Interviewer: How does a small helical protein hold on to a site where greasy side chains lie beside charged ones? That is the problem posed by this bacterial DUF924 domain-containing protein.

The target sequence is: MTRVWESINKSNISNWTVSLVGKLALVIVLDQFSRNMFRNSPRSFEKDSFALELTLCGLEQKMDQQFKQIERQFFYMPLMHSENIEHQKISIQCFERLVAESTGSLQDRFKNTLRYAHLHEEIIQRFGRYPHRNEILGRKSTSEEVVFLKQPHSRF

The starting minibinder, 64 residues long, is: SRMMDEAITQYFKIGNYVHMNRENYSGEQLEAISAAREKLADLIDDGASDAEIKKALEELKSLL

Predicted structure:
């Protein structure tokens, strides 16, 4: 897994991107597996911009409408992980649609994801970035961010 | 439910594993795996019972 992850770049992904299955798998490797493999390291975020680009392109082409509902949940996650407020707004819209289109226990799962999407947007709206990433990324926290980091739900 | 959470986790883990190692599988194996994964995804999306989801997950695992 780590070796595959390290080898991925824009020039060698054609085998991934020729199919819906491959595109989803690539987004998950770049966004989810990074975080599982490199917990507490800046490498957790290293491929975030690439994952985000794939998600934005897929949304523009309405590719997400061809995924199963549970697959859409993970396809959208790069938006929620972005430190850009416009991507946060798109994230909320995507999860709102997913909630509206689903039923039963799966809908309850998506409602919980939407709640976290709102919490994420609130942080980016307030600070323009995720303060909980500052230490990992070697970024100095502002005094306001230091106070925020003492509160619940400050560390995603 | 715990079974639902496990099934979702395994669905993506297996999907990525198979895709990254697809050279190790025949076309017939990939088709069978794809069909089993689609069945599991449909059961997840439909909110099927834990027993149905568990059975579909075990069937998928048996193809690996």
């Amino acid at each position: 897994m780590t070796r595959v992850w390290e080898s991925i770049n824009k020039s060698n992904i054609s085998n991934w991107t020729v199919s819906l299955v491959g595109k989803l798998a690539l987004v998950i490797v770049l966004d989810q597996f990074s975080r599982n493999m490199f917990r507490n390291s800046p490498r957790s975020f290293e491929k975030d911009s690439f994952a985000l680009e794939l998600t934005l392109c897929g949304l523009e082409q309405k590719m997400d409408q061809q995924f199963k509902q549970i697959e859409r949940q993970f396809f959208y996650m790069p938006l929620m992980h972005s430190e850009n407020i416009e991507h946060q707004k798109i994230s909320i819209q995507c999860f709102e649609r997913l909630v509206a289109e689903s039923t039963g226990s799966l809908q309850d799962r998506f409602k919980n994801t939407l709640r976290y999407a709102h919490l994420h947007e609130e942080i980016i709206q307030r600070f323009g970035r995720y303060p909980h990433r500052n230490e990992i990324l070697g970024r100095k926290s502002t005094s306001e961010e230091v106070v925020f980091l003492k509160q619940p739900h400050s560390r995603f | 439910s715990r079974m639902m959470d496990e099934a979702i986790t395994q669905y993506f883990k297996i999907g990525n594993y198979v895709h990254m190692n697809r050279e190790n599988y025949s076309g017939e194996q990939l088709e069978a795996i794809s069909a089993a994964r689609e069945k599991l995804a449909d059961l997840i999306d439909d909110g099927a019972s834990d027993a149905e989801i568990k059975k579909a997950l075990e069937e998928l695992k048996s193809l690996l």

Designer: The binder's first helix runs along the target from Arg109, past Ile70, Glu71 and Phe74, to Trp16, while its second helix sits beside the target's Lys68. All structures here are computer models, and every effect on binding is predicted from their interfaces, not measured.

Interviewer: Each replacement names a binder residue and is judged against the incumbent, the best design so far. What does p.Asp5Gln do?

Designer: Predicted binding is sharply reduced. Asp5, in the first helix, forms a salt bridge with the target's Arg109, which neutral glutamine cannot reproduce. The mutant has no reliable docked arrangement, so the importance of that charge is an inference.

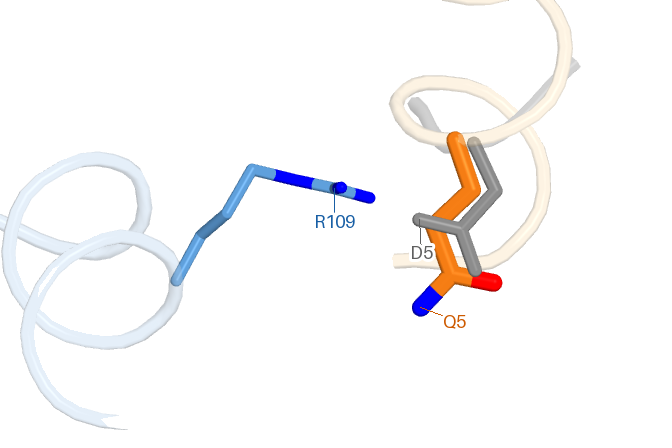
The p.Asp5Gln mutant is overlaid on the earlier design's pose near Arg109, with the old side chain gray, the new one orange and target residues blue. These views use one predicted model apiece and draw its polar contacts as dashes; the text goes by what most predictions agree on, which may be fewer bonds.

Interviewer: And p.Ile44Ser, in the second helix?

Designer: It underperforms badly in silico. Ile44 rests against the target's Ile70, and small, polar serine would probably leave that hydrocarbon surface poorly covered. Again the modelled pose is too uncertain to read contacts from.

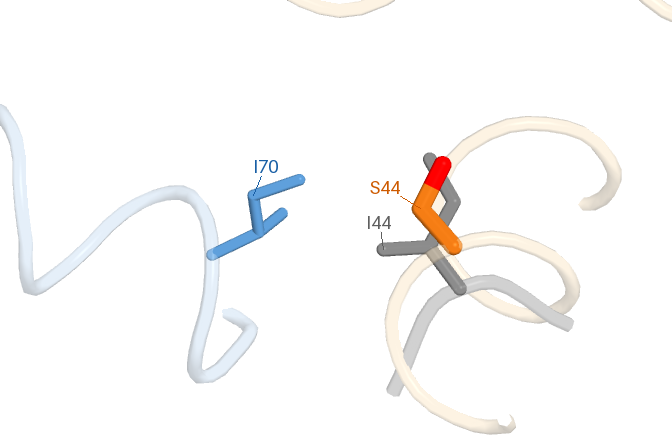
The p.Ile44Ser replacement is shown beside the target's Ile70.

Interviewer: What about its neighbour, with p.Asp45Glu?

Designer: Predicted binding is greatly improved, making this the incumbent. Like aspartate, glutamate lies against the target's Lys68, Gln69 and Leu106 and hydrogen-bonds to the Gln69 backbone, although the bond to the Ile70 backbone disappears. Elsewhere, the binder's Met4 gains contact with the target's Ser105, Leu106 and Arg109. The longer side chain may let the binder settle differently.

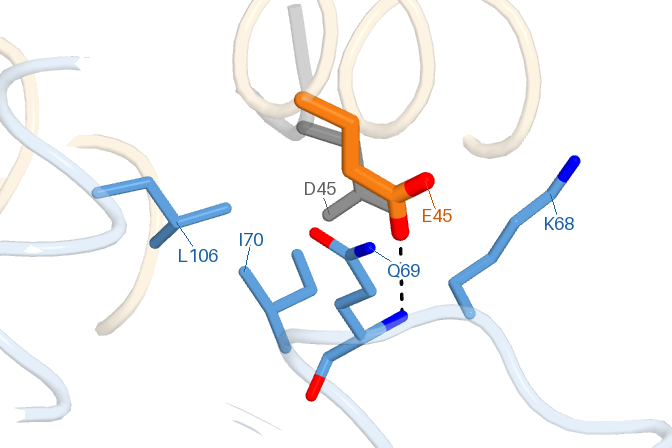
The p.Asp45Glu replacement is shown with the target's Lys68, Gln69, Ile70 and Leu106.

Interviewer: How does p.His19Phe fare?

Designer: It outperforms the incumbent in silico and takes its place, retaining Glu45. His19, late in the first helix, touches the target's Trp16, Gly22 and Ala25. Phenylalanine keeps those and adds Val21. A larger, nonpolar ring plausibly suits this hydrophobic patch better than polar imidazole.

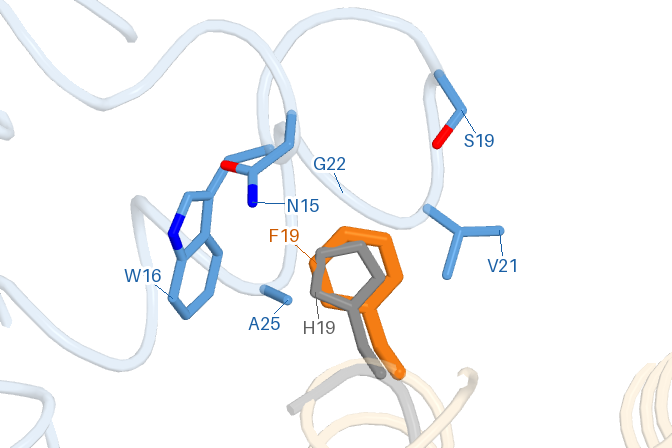
The p.His19Phe replacement is shown with target residues including Trp16, Val21, Gly22 and Ala25.

Interviewer: What happens with p.Met4Trp?

Designer: Predicted binding is heavily reduced. Near the start of the first helix, Met4 fits against the target's Ser105, Leu106 and Arg109, whereas tryptophan loses Ser105. A rigid double ring may be unable to follow a surface that flexible methionine can.

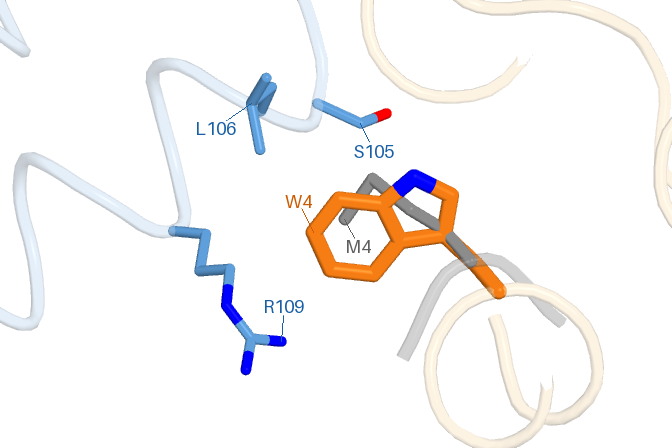
The p.Met4Trp replacement is shown with the target's Ser105, Leu106 and Arg109.

Interviewer: And p.Met20Phe, further along that helix?

Designer: Predicted binding is essentially unchanged, so Met20 stays. Methionine touches the target's Met1 and Trp16, and phenylalanine extends this to Val4, Ala25, Leu26 and Val29. However, the binder's Arg22 loses its hydrogen bond to the backbone of the target's Asn15. Gain and loss may cancel.

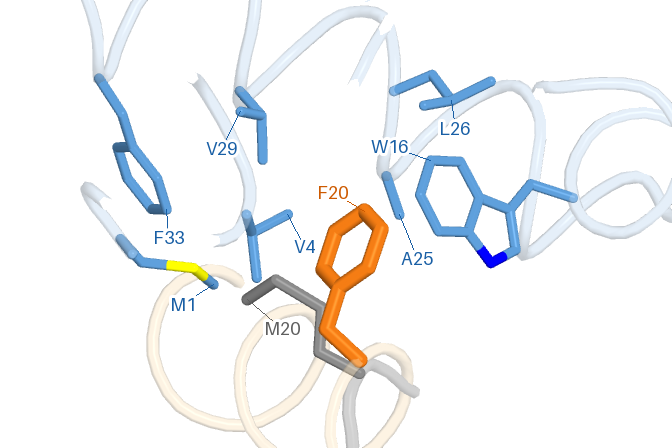
The p.Met20Phe replacement is shown with target residues including Met1, Val4, Trp16, Ala25, Leu26 and Val29.

Interviewer: What does p.Met20His give?

Designer: This mutant underperforms in silico. Histidine touches only the target's Trp16. The binder's Asn16 stops packing against the target's Ala25, Phe19 loses the target's Val21, and the Arg22 hydrogen bond goes too. Since methionine and phenylalanine both serve, the position seems to prefer a nonpolar side chain.

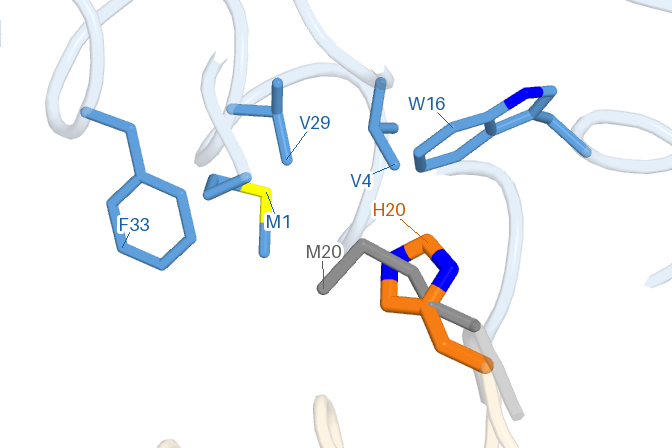
The p.Met20His replacement is shown with the target's Met1, Val4, Trp16, Val29 and Phe33.

Interviewer: What about that arginine itself, with p.Arg22Lys?

Designer: Predicted binding is about the same, and the incumbent stands. Arg22 hydrogen-bonds to the backbone of the target's Asn15, which lysine only grazes, and the binder's Phe19 slips off the target's Val21. That hydrogen bond appears dispensable, at least with another long, positive side chain in place.

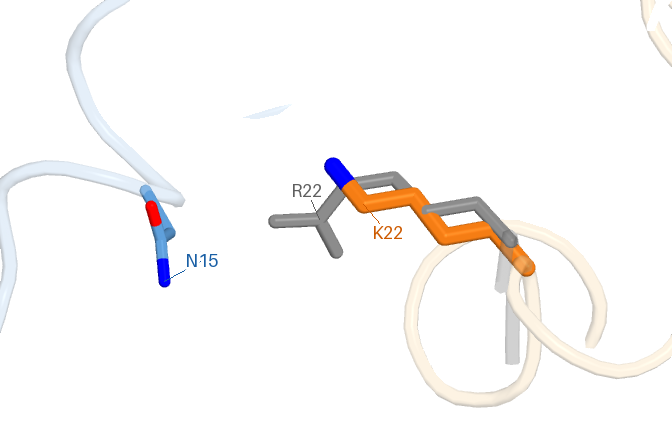
The p.Arg22Lys replacement is shown beside the target's Asn15.

Interviewer: How does p.Asp5Glu compare?

Designer: It leaves predicted binding effectively unchanged, so Asp5 remains. Glutamate preserves the salt bridge to the target's Arg109, though the binder's Met4 loses touch with that arginine. Glutamate and glutamine are similar in size, so their contrasting outcomes suggest that charge matters more than length here.

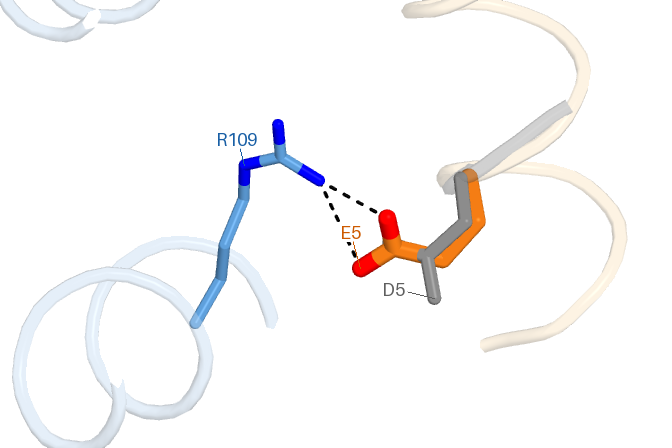
The p.Asp5Glu replacement is shown beside the target's Arg109.

Interviewer: And p.Glu45Pro?

Designer: Predicted binding is reduced. Proline keeps contact with the target's Leu106 but gives up Lys68 and Gln69, including the backbone hydrogen bond. The binder's Asn16 newly touches the target's Ile28, apparently without compensating. Proline has no side-chain group to accept that bond and may also strain the second helix.

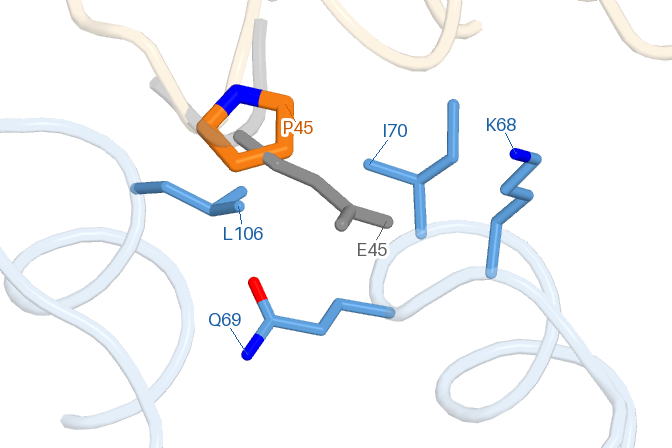
The p.Glu45Pro replacement is shown with the target's Lys68, Gln69, Ile70 and Leu106.

Interviewer: What comes of p.Arg22Tyr?

Designer: It underperforms in silico. The bond to the target's Asn15 vanishes, and tyrosine finds no lasting partner. The binder's Phe19 and Glu45 also lose the target's Val21 and Leu106, respectively. Lysine tolerates losing the same bond, so the cost more likely reflects lost charge or flexibility, or that wider loosening.

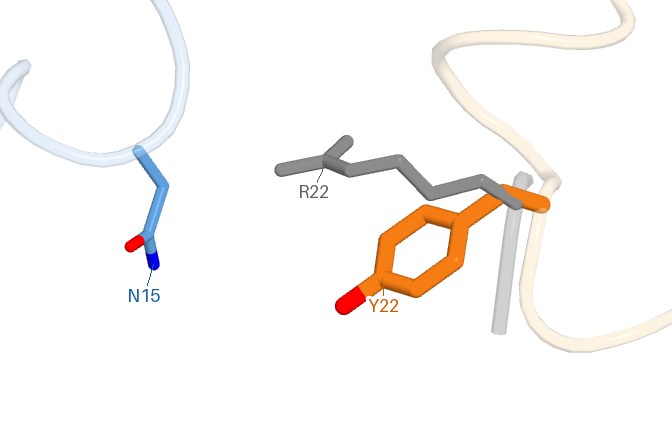
The p.Arg22Tyr replacement is shown beside the target's Asn15.

Interviewer: In the middle of the first helix, what does p.Tyr11Val do?

Designer: Predicted binding is strongly reduced. Tyr11 lies against the target's Ile70 and Glu71 and hydrogen-bonds to Glu71. Valine, short and without a polar group, keeps only Ile70. The binder's Arg37 gains a salt bridge to that glutamate and its Asn16 meets the target's Ile28, but these seem poor substitutes.

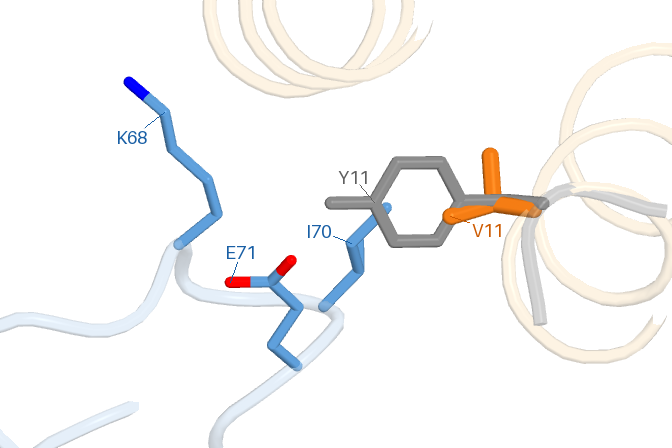
The p.Tyr11Val replacement is shown with the target's Lys68, Ile70 and Glu71.

Interviewer: And p.Asn16Ala?

Designer: In silico, it underperforms. Asn16, in the first helix, touches the target's Ala25 and Phe33 and hydrogen-bonds to the Ala25 backbone. Alanine retains only Phe33, while the binder's Met20 picks up the target's Val4. A methyl group probably offers too little reach, and it cannot form that bond.

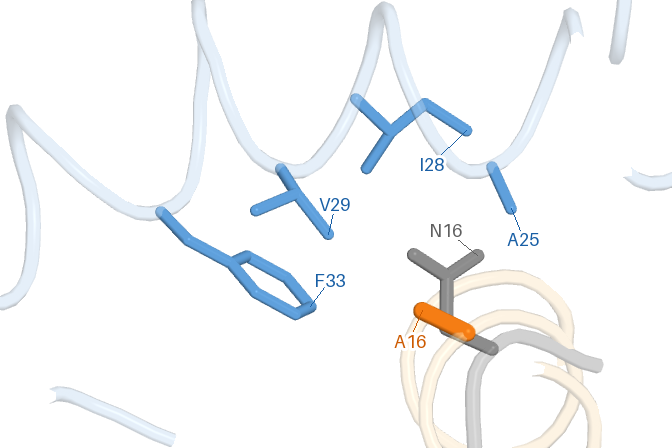
The p.Asn16Ala replacement is shown with the target's Ala25, Ile28, Val29 and Phe33.

Interviewer: How about p.Glu38Trp, in the second helix?

Designer: Predicted binding is reduced. Glu38 both leans on the target's Lys68 and forms a salt bridge with it. Tryptophan still touches the lysine, but its bulky ring offers no oxygen to the charged tip, which may explain the loss.

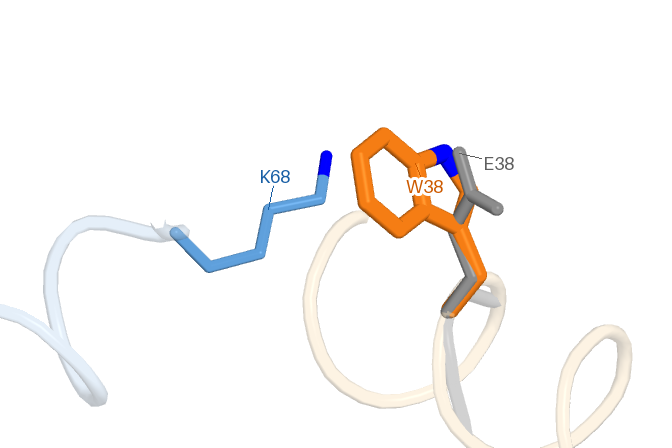
The p.Glu38Trp replacement is shown beside the target's Lys68.

Interviewer: What is the result for p.Tyr11Gln?

Designer: It underperforms by a wide margin in silico. Glutamine holds neither of tyrosine's target partners, Ile70 and Glu71. The binder's Met4, Phe19 and Ile44 also lose contacts, although its Ile8 and Asn16 gain some. Being able to donate a hydrogen bond seems insufficient, perhaps because a flexible chain lacks a ring's packing surface.

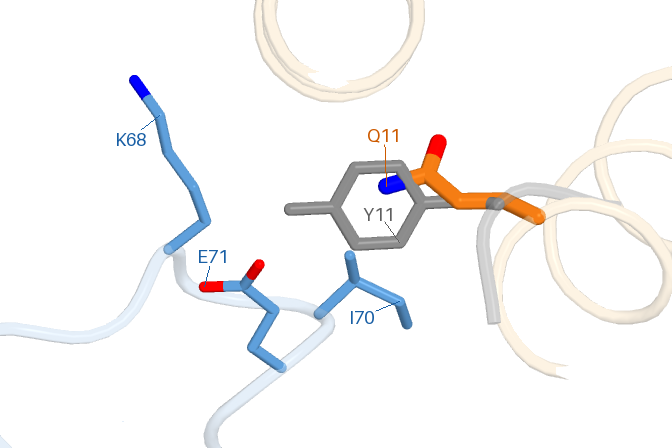
The p.Tyr11Gln replacement is shown with the target's Lys68, Ile70 and Glu71.

Interviewer: And p.Glu38Ser?

Designer: Predicted binding is virtually unchanged, and Glu38 is kept. Serine trades the salt bridge for a hydrogen bond to the target's Lys68. Set beside tryptophan, this suggests that a polar partner is enough, possibly because the binder's Asp42 also pairs with that lysine.

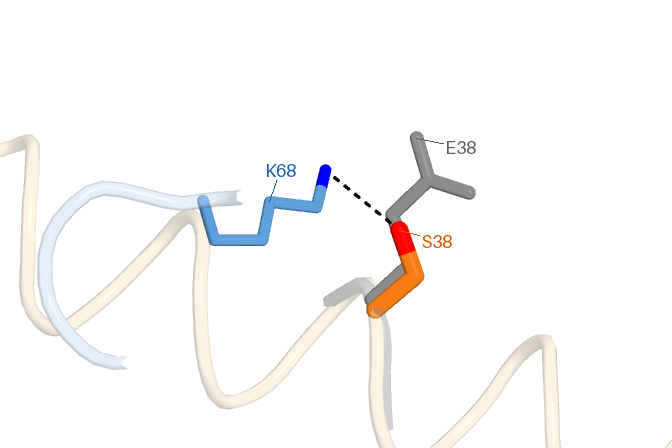
The p.Glu38Ser replacement is shown beside the target's Lys68.

Interviewer: What does p.Tyr11Trp bring?

Designer: Greatly reduced predicted binding. Tryptophan still touches the target's Ile70 and Glu71, but without tyrosine's hydrogen bond. The binder's Ile44 loses the target's Ile70 and Arg22 loses its backbone bond, while Asn16 gains the target's Ile28. The larger ring may misplace its donor and push its surroundings apart.

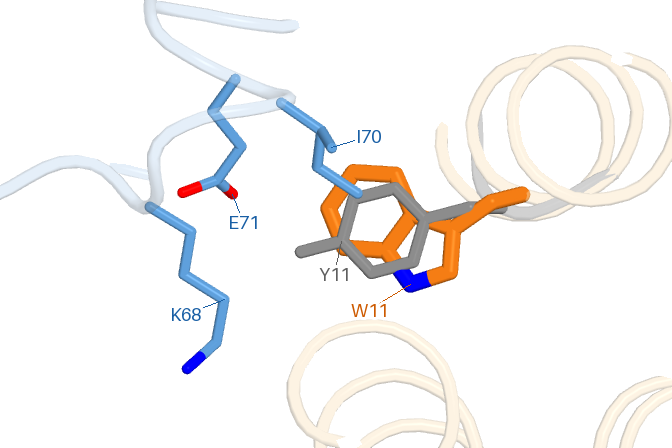
The p.Tyr11Trp replacement is shown with the target's Lys68, Ile70 and Glu71.

Interviewer: Next door, how does p.Phe12Ile behave?

Designer: Predicted binding is improved, and this becomes the incumbent. Phe12 touches the target's Ile28, Ile70, Glu71 and Phe74, but isoleucine keeps only Glu71 and Phe74. The binder's Ile8 now reaches the target's Phe74 and Glu45 bonds to the target's Ile70 backbone, while Asn16 and Phe19 lose the target's Phe33 and Ala25, respectively. A smaller residue may let the helices seat better, though these mixed changes do not settle the reason.

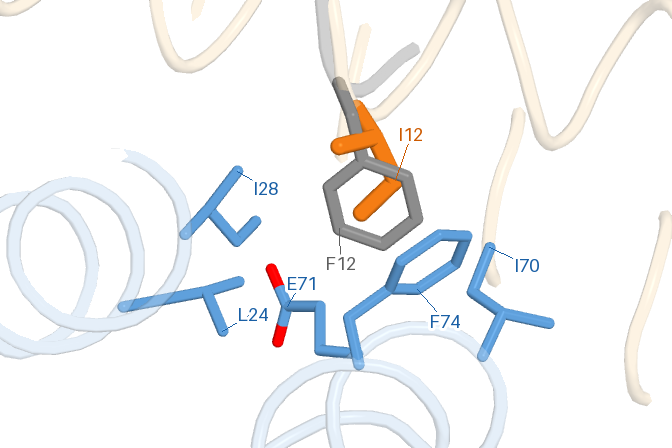
The p.Phe12Ile replacement is shown with the target's Leu24, Ile28, Ile70, Glu71 and Phe74.

Interviewer: And p.Tyr11His on that background?

Designer: Predicted binding is roughly unchanged, so Tyr11 stays. Histidine reproduces the packing against the target's Ile70 and Glu71 and the hydrogen bond to Glu71, and the binder's Ala41 gains contact with that isoleucine. Unlike valine, glutamine or tryptophan, it pairs a compact ring with a well-placed donor, which is probably what this position needs.

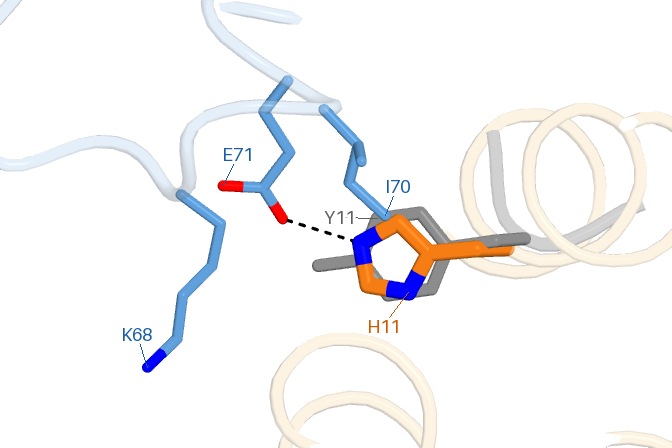
The p.Tyr11His replacement is shown with the target's Lys68, Ile70 and Glu71.

Interviewer: Which design is best overall?

Designer: The one carrying p.Phe12Ile/p.His19Phe/p.Asp45Glu. It far outperforms the starting design in silico, and its interface is modelled with confidence.

Its sequence is: SRMMDEAITQYIKIGNYVFMNRENYSGEQLEAISAAREKLADLIEDGASDAEIKKALEELKSLL

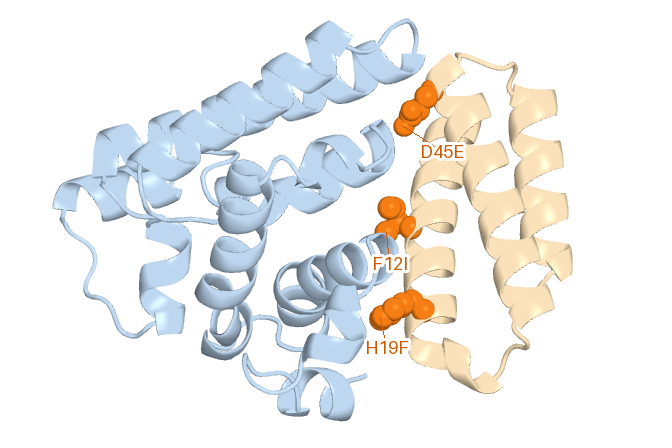
The whole final complex is shown with the target pale blue, the binder pale orange and the side chains that differ from the start as orange spheres.

Interviewer: So what does this target want from a binder?

Designer: The predictions favor an acid at binder position 5 for the target's Arg109, and tyrosine or histidine at 11 to cover Ile70 and bond to Glu71. Around the target's Lys68 and Gln69, they favor glutamate at 45 and a polar partner at 38, alongside Asp42.

Nonpolar side chains supply much of the rest: methionine at 4 near the target's Leu106, isoleucines at 8, 12 and 44 around its Ile70 and Phe74, and phenylalanine at 19 with methionine or phenylalanine at 20 over its Trp16. Asparagine is preferred to alanine at 16, and arginine or lysine to tyrosine at 22.

The predictions argue against neutralizing position 5, losing the ring or its hydrogen bond at 11, serine at 44, histidine at 20, proline at 45, and tryptophan at 4, 11 or 38. Matching each patch in size and polarity appears to matter more than touching more of the target.